# A minibinder against an aphid MIF4G domain-containing protein

The binder covered a mostly helical surface of a MIF4G domain-containing protein from Macrosiphini. This surface included a stretch rich in phenylalanines, a short loop, and a hydrophobic patch bordered by an aspartate. All structures and binding effects here are model predictions, and experiments might show otherwise.

Target sequence: MSTLNNFQFDFNKKSICNCRFIGELFRKGAVPEKVILSCIRDLSKENYENYELQMHCLCTILQLAGPILSKTSYDLNRLVNKHLPSIKNHGMSSKLKCLIQQVKIMHSKGWMDEGNFF

Starting binder, with 63 residues and three helices: MFERTLDAHRDSKNPKIKKIGEKFKKKFDEKTGNNAEKLSSKERMDIIDEVRKEMEKEFKKLN

Co-folded model of the target and the binder:
């Protein structure tokens, strides 16, 4: 479907690293809330060219930014309530499946991640 | 996403972050030839990855 060769794998890895960087910058206060929310909104859109990559990127940002956003942005849960339960993970890597599950757990607990899981 | 992050840094009230944003926006434009829209997705991601690695070094110095 979207897993062709080493070029696609390398592209996906770089995309995920970029999303992790943005999420970590947000945690350090170097990226404002409006930017991180716009990224989450874009990654939640249903016009996927590479669904697995897009969900990996979305969950990476949510894992990093969700706990802080839950304290400052009431709209976070409205953005993700319909999308998290509908994430289809068949055929995805075990690592991505675990990340999706972790983010769903964080969401169900109100994003009470204190950072000691990292 | 990456370009929005650079724009946010360039608009930052923190002068150290703003300086980093201006530096790396300039580097990004140089590497893409001010023509990022005509590059393939792979070409853009390769450049983003290079600039990101350099930016990480600069943000570690702020620590």
């Amino acid at each position: 479907m979207s897993t062709l060769n080493n070029f696609q794998f390398d592209f996906n890895k770089k995309s995920i690293c970029n999303c992790r960087f943005i999420g970590e910058l947000f945690r350090k206060g170097a990226v404002p809330e409006k930017v991180i929310l716009s990224c989450i909104r874009d990654l939640s859109k249903e016009n996927y060219e590479n669904y697995e990559l897009q969900m990996h990127c979305l969950c990476t940002i949510l894992q990093l930014a969700g706990p802080i956003l839950s304290k400052t942005s009431y709209d976070l849960n409205r953005l993700v309530n319909k999308h998290l339960p509908s994430i289809k993970n068949h055929g995805m890597s075990s690592k991505l499946k675990c990340l999706i599950q972790q983010v769903k757990i964080m969401h169900s607990k109100g994003w009470m991640d204190e950072g000691n899981f990292f | 996403m990456f370009e929005r992050t650079l724009d946010a840094h360039r608009d930052s009230k923190n002068p150290k972050i703003k300086k980093i944003g201006e530096k790396f926006k300039k580097k990004f434009d140089e590497k893409t030839g001010n023509n990022a829209e005509k590059l393939s997705s792979k070409e853009r991601m390769d450049i983003i990855d290079e600039v990101r690695k350099e930016m990480e070094k600069e943000f570690k110095k702020l620590n």

Each mutant was made from the best design so far, called the template, and compared with it.

## Helix 3 and the target's phenylalanines

The first mutant was M45H+I48G+F59I. Met45 had packed on target Phe11, Lys14 and Ser15, Ile48 on Asn18, and Phe59 on Phe21, Leu25 and Ala30. Introducing these mutations sharply lowered predicted binding. The binder could not be placed reliably, perhaps because it lost hydrophobic packing and gained a helix-weakening glycine.

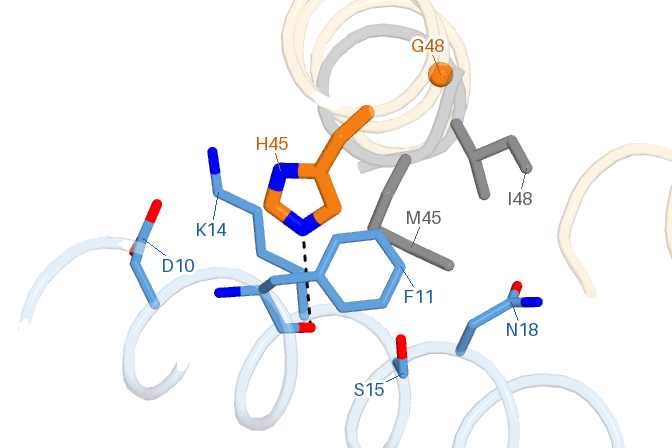
M45H and I48G near target Phe11, Lys14, Ser15 and Asn18, with old side chains gray, new ones orange and target residues blue. Throughout, dashed lines are the polar contacts of just the one model drawn; some don't hold up in repeat predictions, and the text doesn't count them.

H9F+R52F+E56D altered His9, hydrogen-bonded to the backbone of target Ala30, along with Arg52, on target Cys17, Asn18 and Phe21, and Glu56, also on Phe21. The computed verdict was a large loss. No dependable complex emerged, leaving the cause open.

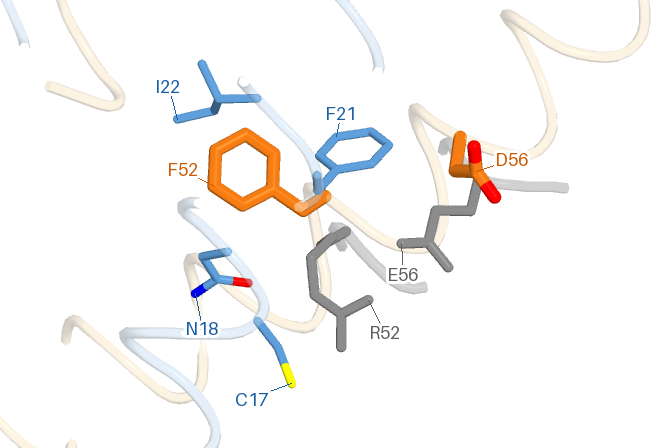
R52F and E56D beside target Cys17, Asn18 and Phe21.

## The target's loop and first helix

H9L+I17W+E56D changed His9 and Ile17, both at target Ala30, and Glu56 at target Phe21. Predicted affinity rose above the template's. Leu9 and Trp17 packed on Ala30, and Asp56 stayed on Phe21. Added hydrophobic surface against the loop may have outweighed the lost hydrogen bond. This mutant became the template.

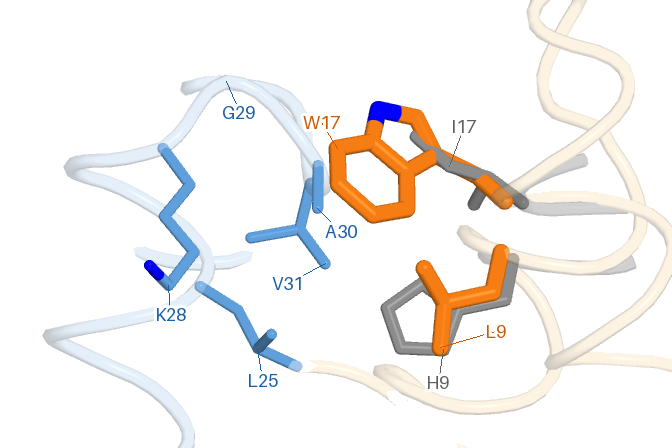
H9L and I17W beside target Gly29, Ala30 and Val31.

K42F+D56E replaced Lys42, which lay on target Phe7, and restored glutamate opposite target Phe21. The model rated it a better binder, and it became the template. Phe42 touched both Phe7 and Phe11, Glu56 kept Phe21, and Trp17 reached target Gly29. An uncharged side chain plausibly suits the aromatic patch, although glutamate's greater helix propensity could also have contributed.

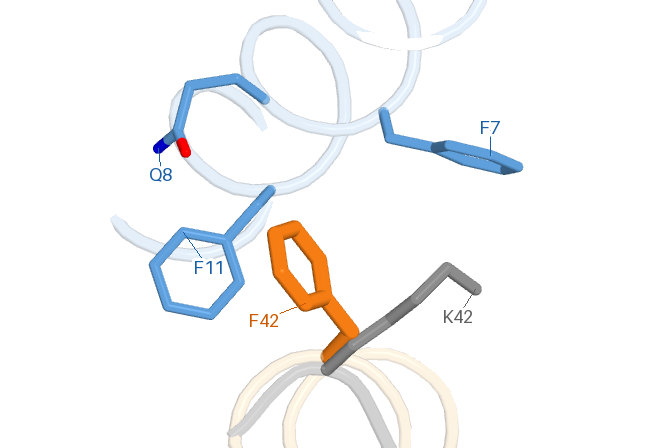
K42F beside target Phe7, Gln8 and Phe11.

## The binder's N-terminus and helix 3

M1W+F2Y enlarged Met1, which sat on target Ile22, Cys39 and Leu43, and Phe2, on target Asn18. In silico, this looked like a major downgrade. Trp1 touched Cys19, Ile22 and Cys39 but missed Leu43, and Tyr2 only grazed Asn18. A rigid indole may fit this patch less well than flexible methionine.

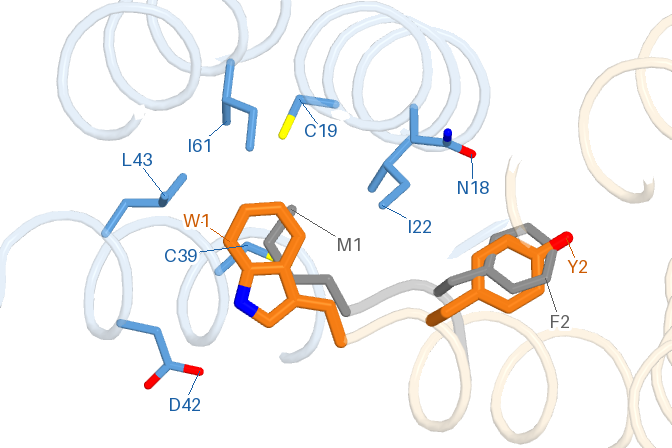
M1W and F2Y near target Asn18, Ile22, Cys39 and Leu43.

F2K+S41G+M45I changed Phe2 at target Asn18, Ser41 at Phe11, and Met45 at Phe11, Lys14 and Ser15. The complex was predicted to form far less readily, and its arrangement was uncertain. Losing an aromatic ring and methionine's reach could both have mattered.

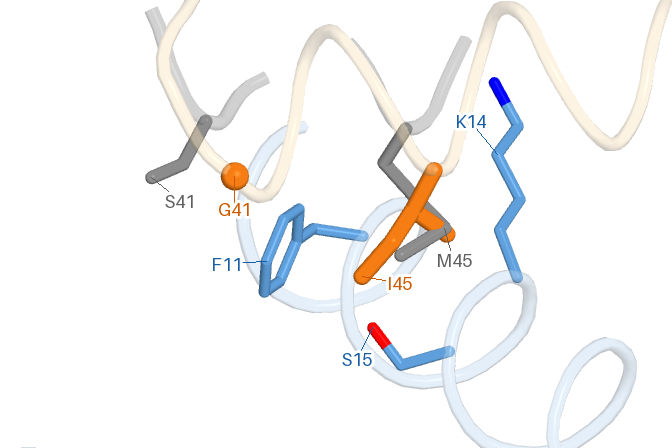
M45I and S41G near target Phe11, Lys14 and Ser15, with the mutant laid onto the template's pose.

S41L+D49E lengthened Ser41, on target Phe11, and Asp49, on target Lys14. These mutations greatly reduced predicted binding. Leu41 kept Phe11, but Glu49 left Lys14 and hardly reached Asn18, while Ile48 and Arg52 lost target contacts. The longer acid may have unsettled the middle of helix 3.

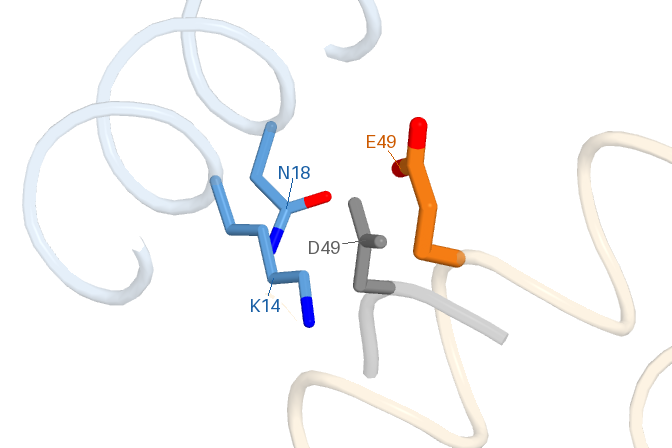
D49E beside target Lys14 and Asn18.

## The edges of the interface

R4T+W17Y replaced Arg4, which hydrogen-bonded to target Ser38 and formed a salt bridge with Asp42, and Trp17, on target Gly29 and Ala30. The prediction was essentially no change, so the template stayed. Thr4 packed on target Val35, Tyr17 kept Ala30, and Ala8 and Leu9 gained target Val31. The new packing may have offset the lost polar bonds.

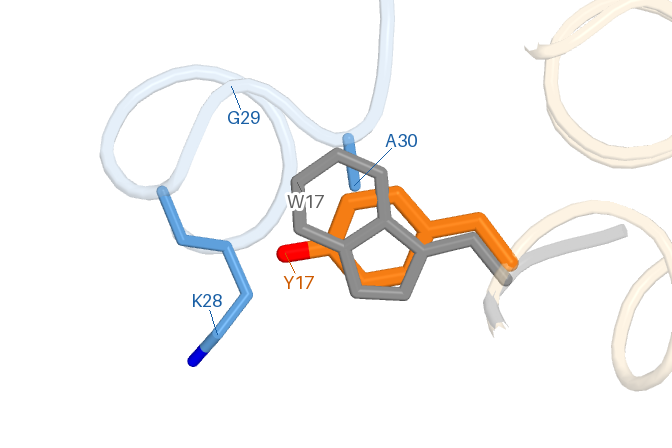
W17Y beside target Lys28, Gly29 and Ala30.

R4E+W17Y+F42I changed the same two residues plus Phe42, on target Phe7 and Phe11. Predicted affinity stayed about level with the template's. Glu4 hydrogen-bonded to Ser38, Tyr17 held Ala30, and Ile42 only brushed Phe11. Apparently neither the salt bridge nor a ring at binder position 42 was essential.

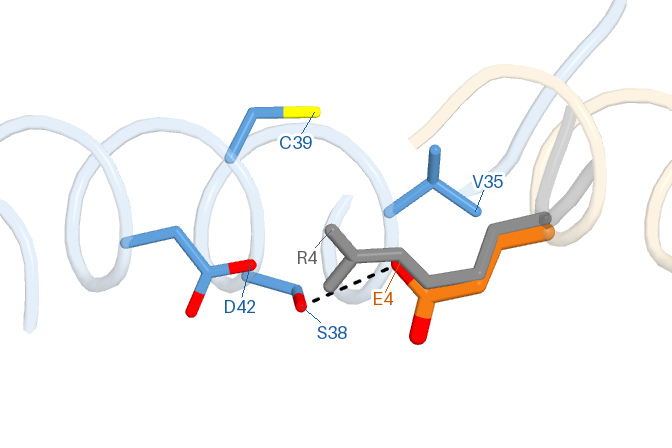
R4E near target Val35, Ser38 and Asp42.

## Along the face of helix 3

T5L+M45Y+F59I altered Thr5 at target Ile22, Met45 at Phe11, Lys14 and Ser15, and Phe59 at Phe21, Leu25 and Lys28. The model judged it a poorer binder. Leu5 added Phe21 and Leu25, and Tyr45 kept methionine's partners, but Ile59 retained only Phe21. That shorter reach may have outweighed the gains.

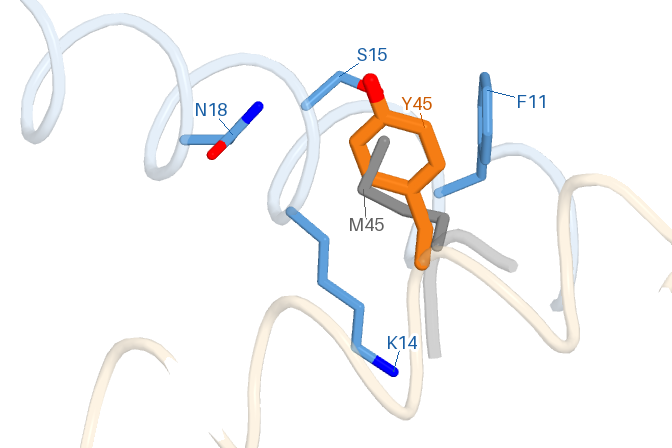
M45Y beside target Phe11, Lys14 and Ser15.

D46F+R52F replaced Asp46, salt-bridged to target Lys14, and Arg52, on target Cys17 and Phe21. Computationally, it was a steep downgrade. Phe46 packed on target Phe7, Asp10, Phe11 and Lys14, while Phe52 kept only Phe21. The extra packing probably could not replace the charge pairing and arginine's reach.

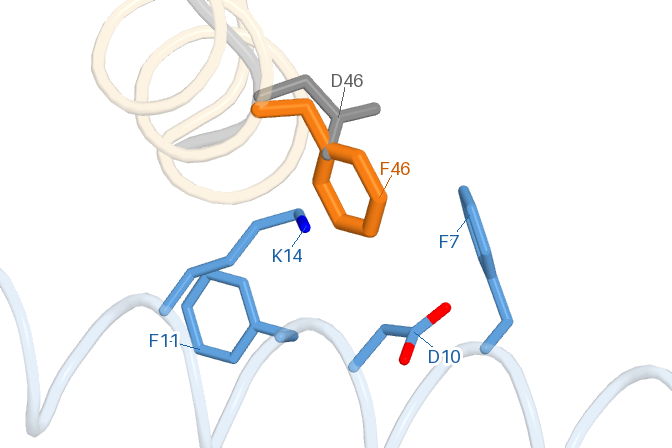
D46F among target Phe7, Asp10, Phe11 and Lys14.

S41I+F42Y changed Ser41, on target Phe11, and Phe42, on target Phe7 and Phe11. The modelled complex formed about as readily, and the template was kept. Both positions retained their partners, and Tyr42 added a hydrogen bond to target Gln8. This end of the helix seemed accommodating.

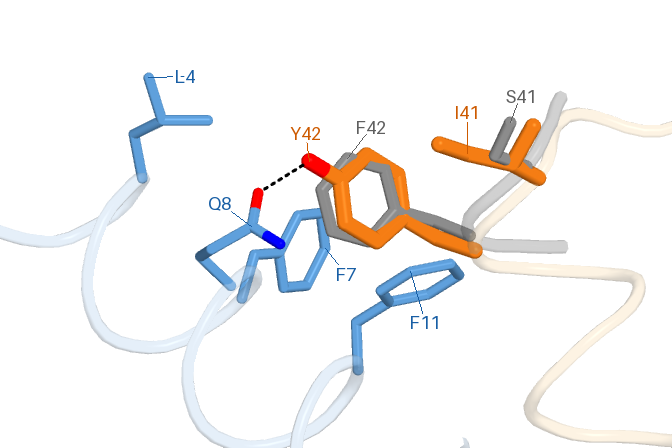
F42Y and S41I beside target Phe7, Gln8 and Phe11.

M55D+F59L+N63A altered Met55 on target Phe21, Phe59 on Phe21, Leu25 and Lys28, and Asn63, which grazed Lys28. Predicted binding fell sharply. Asp55 made no lasting contact, Leu59 kept only Phe21, and Ala63 still grazed Lys28. The hydrophobic cover over Phe21 and Leu25 had thinned, a likely cause.

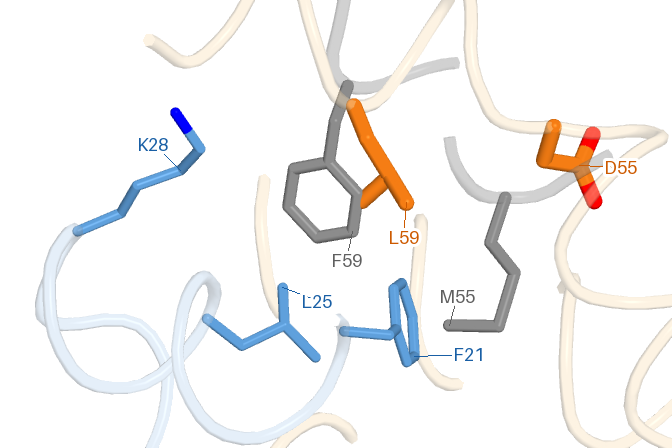
F59L and M55D near target Phe21, Leu25 and Lys28.

## Around target Asn18 and Ile22

F2H+D49L+E56Q changed Phe2 at target Asn18, Asp49 at Lys14, and Glu56 at Phe21. The computed result was a large loss. His2 moved to hydrogen-bond with target Ser15, Leu49 stayed on Lys14, and Gln56 lost steady contact. Removing an acid beside the lysine may have hurt, as may Met1 slipping off target Ile22.

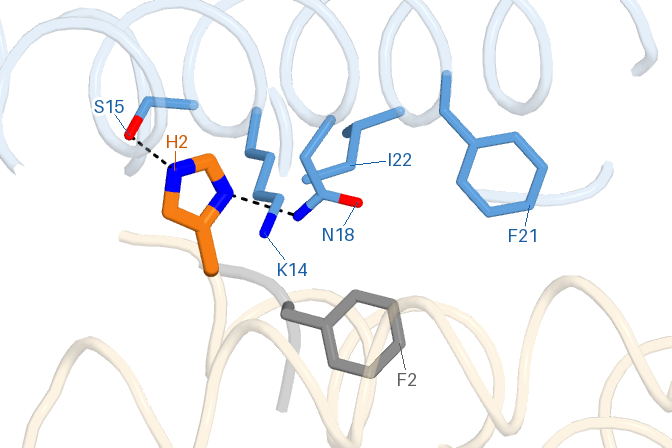
F2H near target Ser15, Asn18 and Phe21.

R4H+T5K replaced Arg4, bonded to target Ser38 and Asp42, and Thr5, on target Ile22. Predicted affinity sank far below the template's. The binder shifted: His4 had no stable partner, Lys5 lay on Ile22, and Met1 lost Ile22 and Cys39. Since position 4 had tolerated other changes, a charge against hydrophobic Ile22 was the likelier culprit.

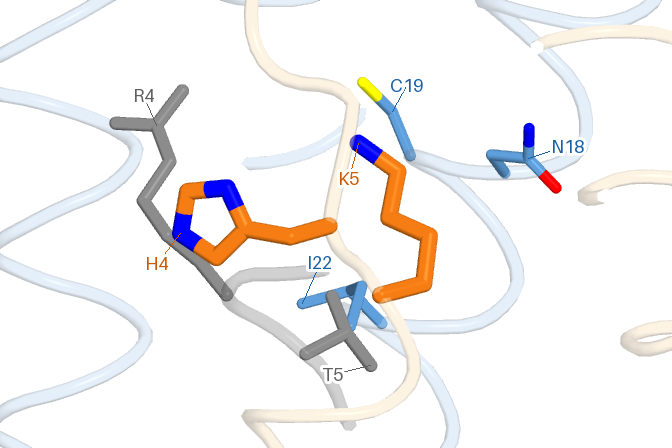
T5K and R4H near target Asn18, Cys19 and Ile22, with the old binder laid onto the new pose.

L9E+D49E+N63W altered Leu9 on target Ala30, Asp49 on Lys14, and Asn63 at the edge of Lys28. It was predicted to be a much poorer binder, with no trustworthy placement. Charge against the loop may have been costly, and D49E had already appeared in another heavy loss.

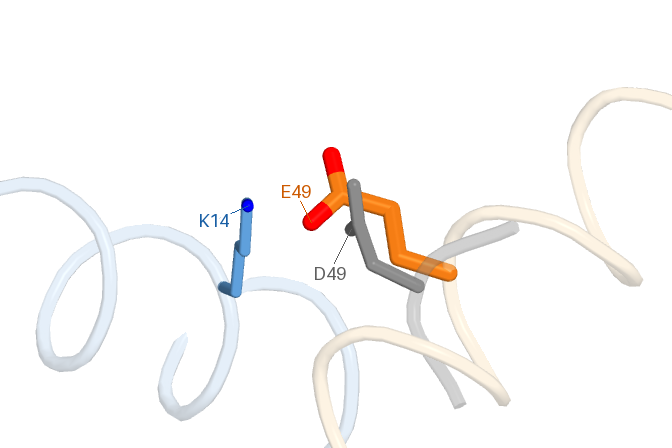
D49E beside target Lys14, with the mutant laid onto the template's pose.

M1I+R52D replaced Met1, on target Ile22, Cys39 and Leu43, and Arg52, on target Cys17 and Phe21. In silico, it looked like a severe downgrade. No convincing complex was found, possibly because both long, flexible side chains had been shortened.

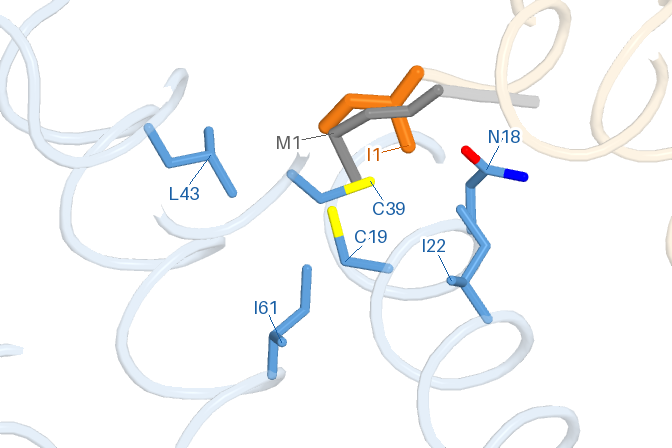
M1I near target Ile22, Cys39 and Leu43.

R4Q+I48L+R52N changed Arg4 at target Ser38 and Asp42, Ile48 at Asn18, and Arg52 at Cys17 and Phe21. The complex was predicted to form much less readily. Gln4 skimmed target Val35 and Ser38, Leu48 kept Asn18, and Asn52 held Phe21 and hydrogen-bonded to Asn18 but lost Cys17. Losing Arg52, common to several large declines, was the leading suspect.

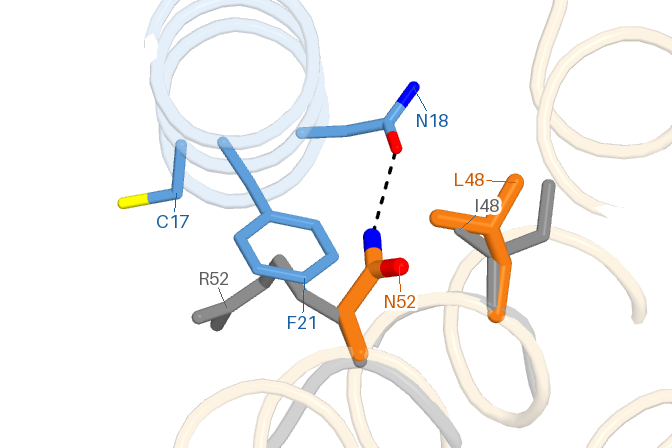
R52N and I48L beside target Cys17, Asn18 and Phe21.

## What the target wants

The best design carried H9L+I17W+K42F. It was predicted to bind far better than the starting design, with a confidently modelled interface.

Final sequence: MFERTLDALRDSKNPKWKKIGEKFKKKFDEKTGNNAEKLSSFERMDIIDEVRKEMEKEFKKLN

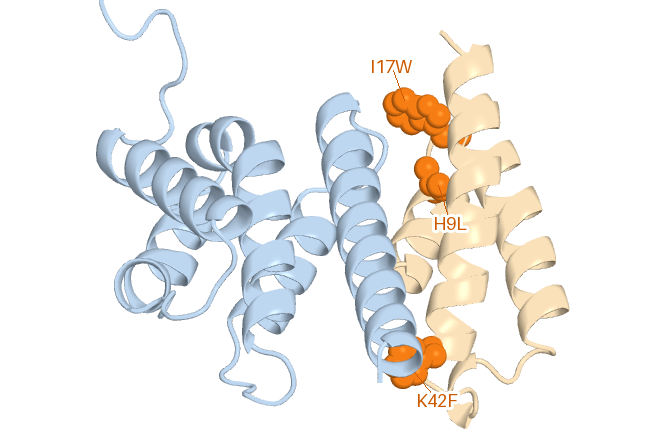
The final complex, with the target pale blue, the binder pale orange and side chains that differ from the start as orange spheres.

Mutations always came in groups, so individual preferences remain inferences. The predictions favored hydrophobic residues against the target's loop, with leucine at binder position 9 and tryptophan or tyrosine at 17. They also favored phenylalanine, tyrosine or isoleucine at binder position 42, near target Phe11.

The interface appeared to rest on binder Met1 in the Ile22, Cys39 and Leu43 patch, Phe2 and Ile48 on Asn18, Met45 on Phe11, and Arg52, Met55 and Phe59 around Phe21. Binder Asp46 and Asp49 supplied short acids beside target Lys14. Every mutant that altered one of these binder residues fared worse, whereas positions 4 and 41 tolerated some changes. The predictions argued against shortening Arg52 or Phe59, adding glycine to helix 3, and placing new charges against the target's Ile22, Phe21 or Ala30.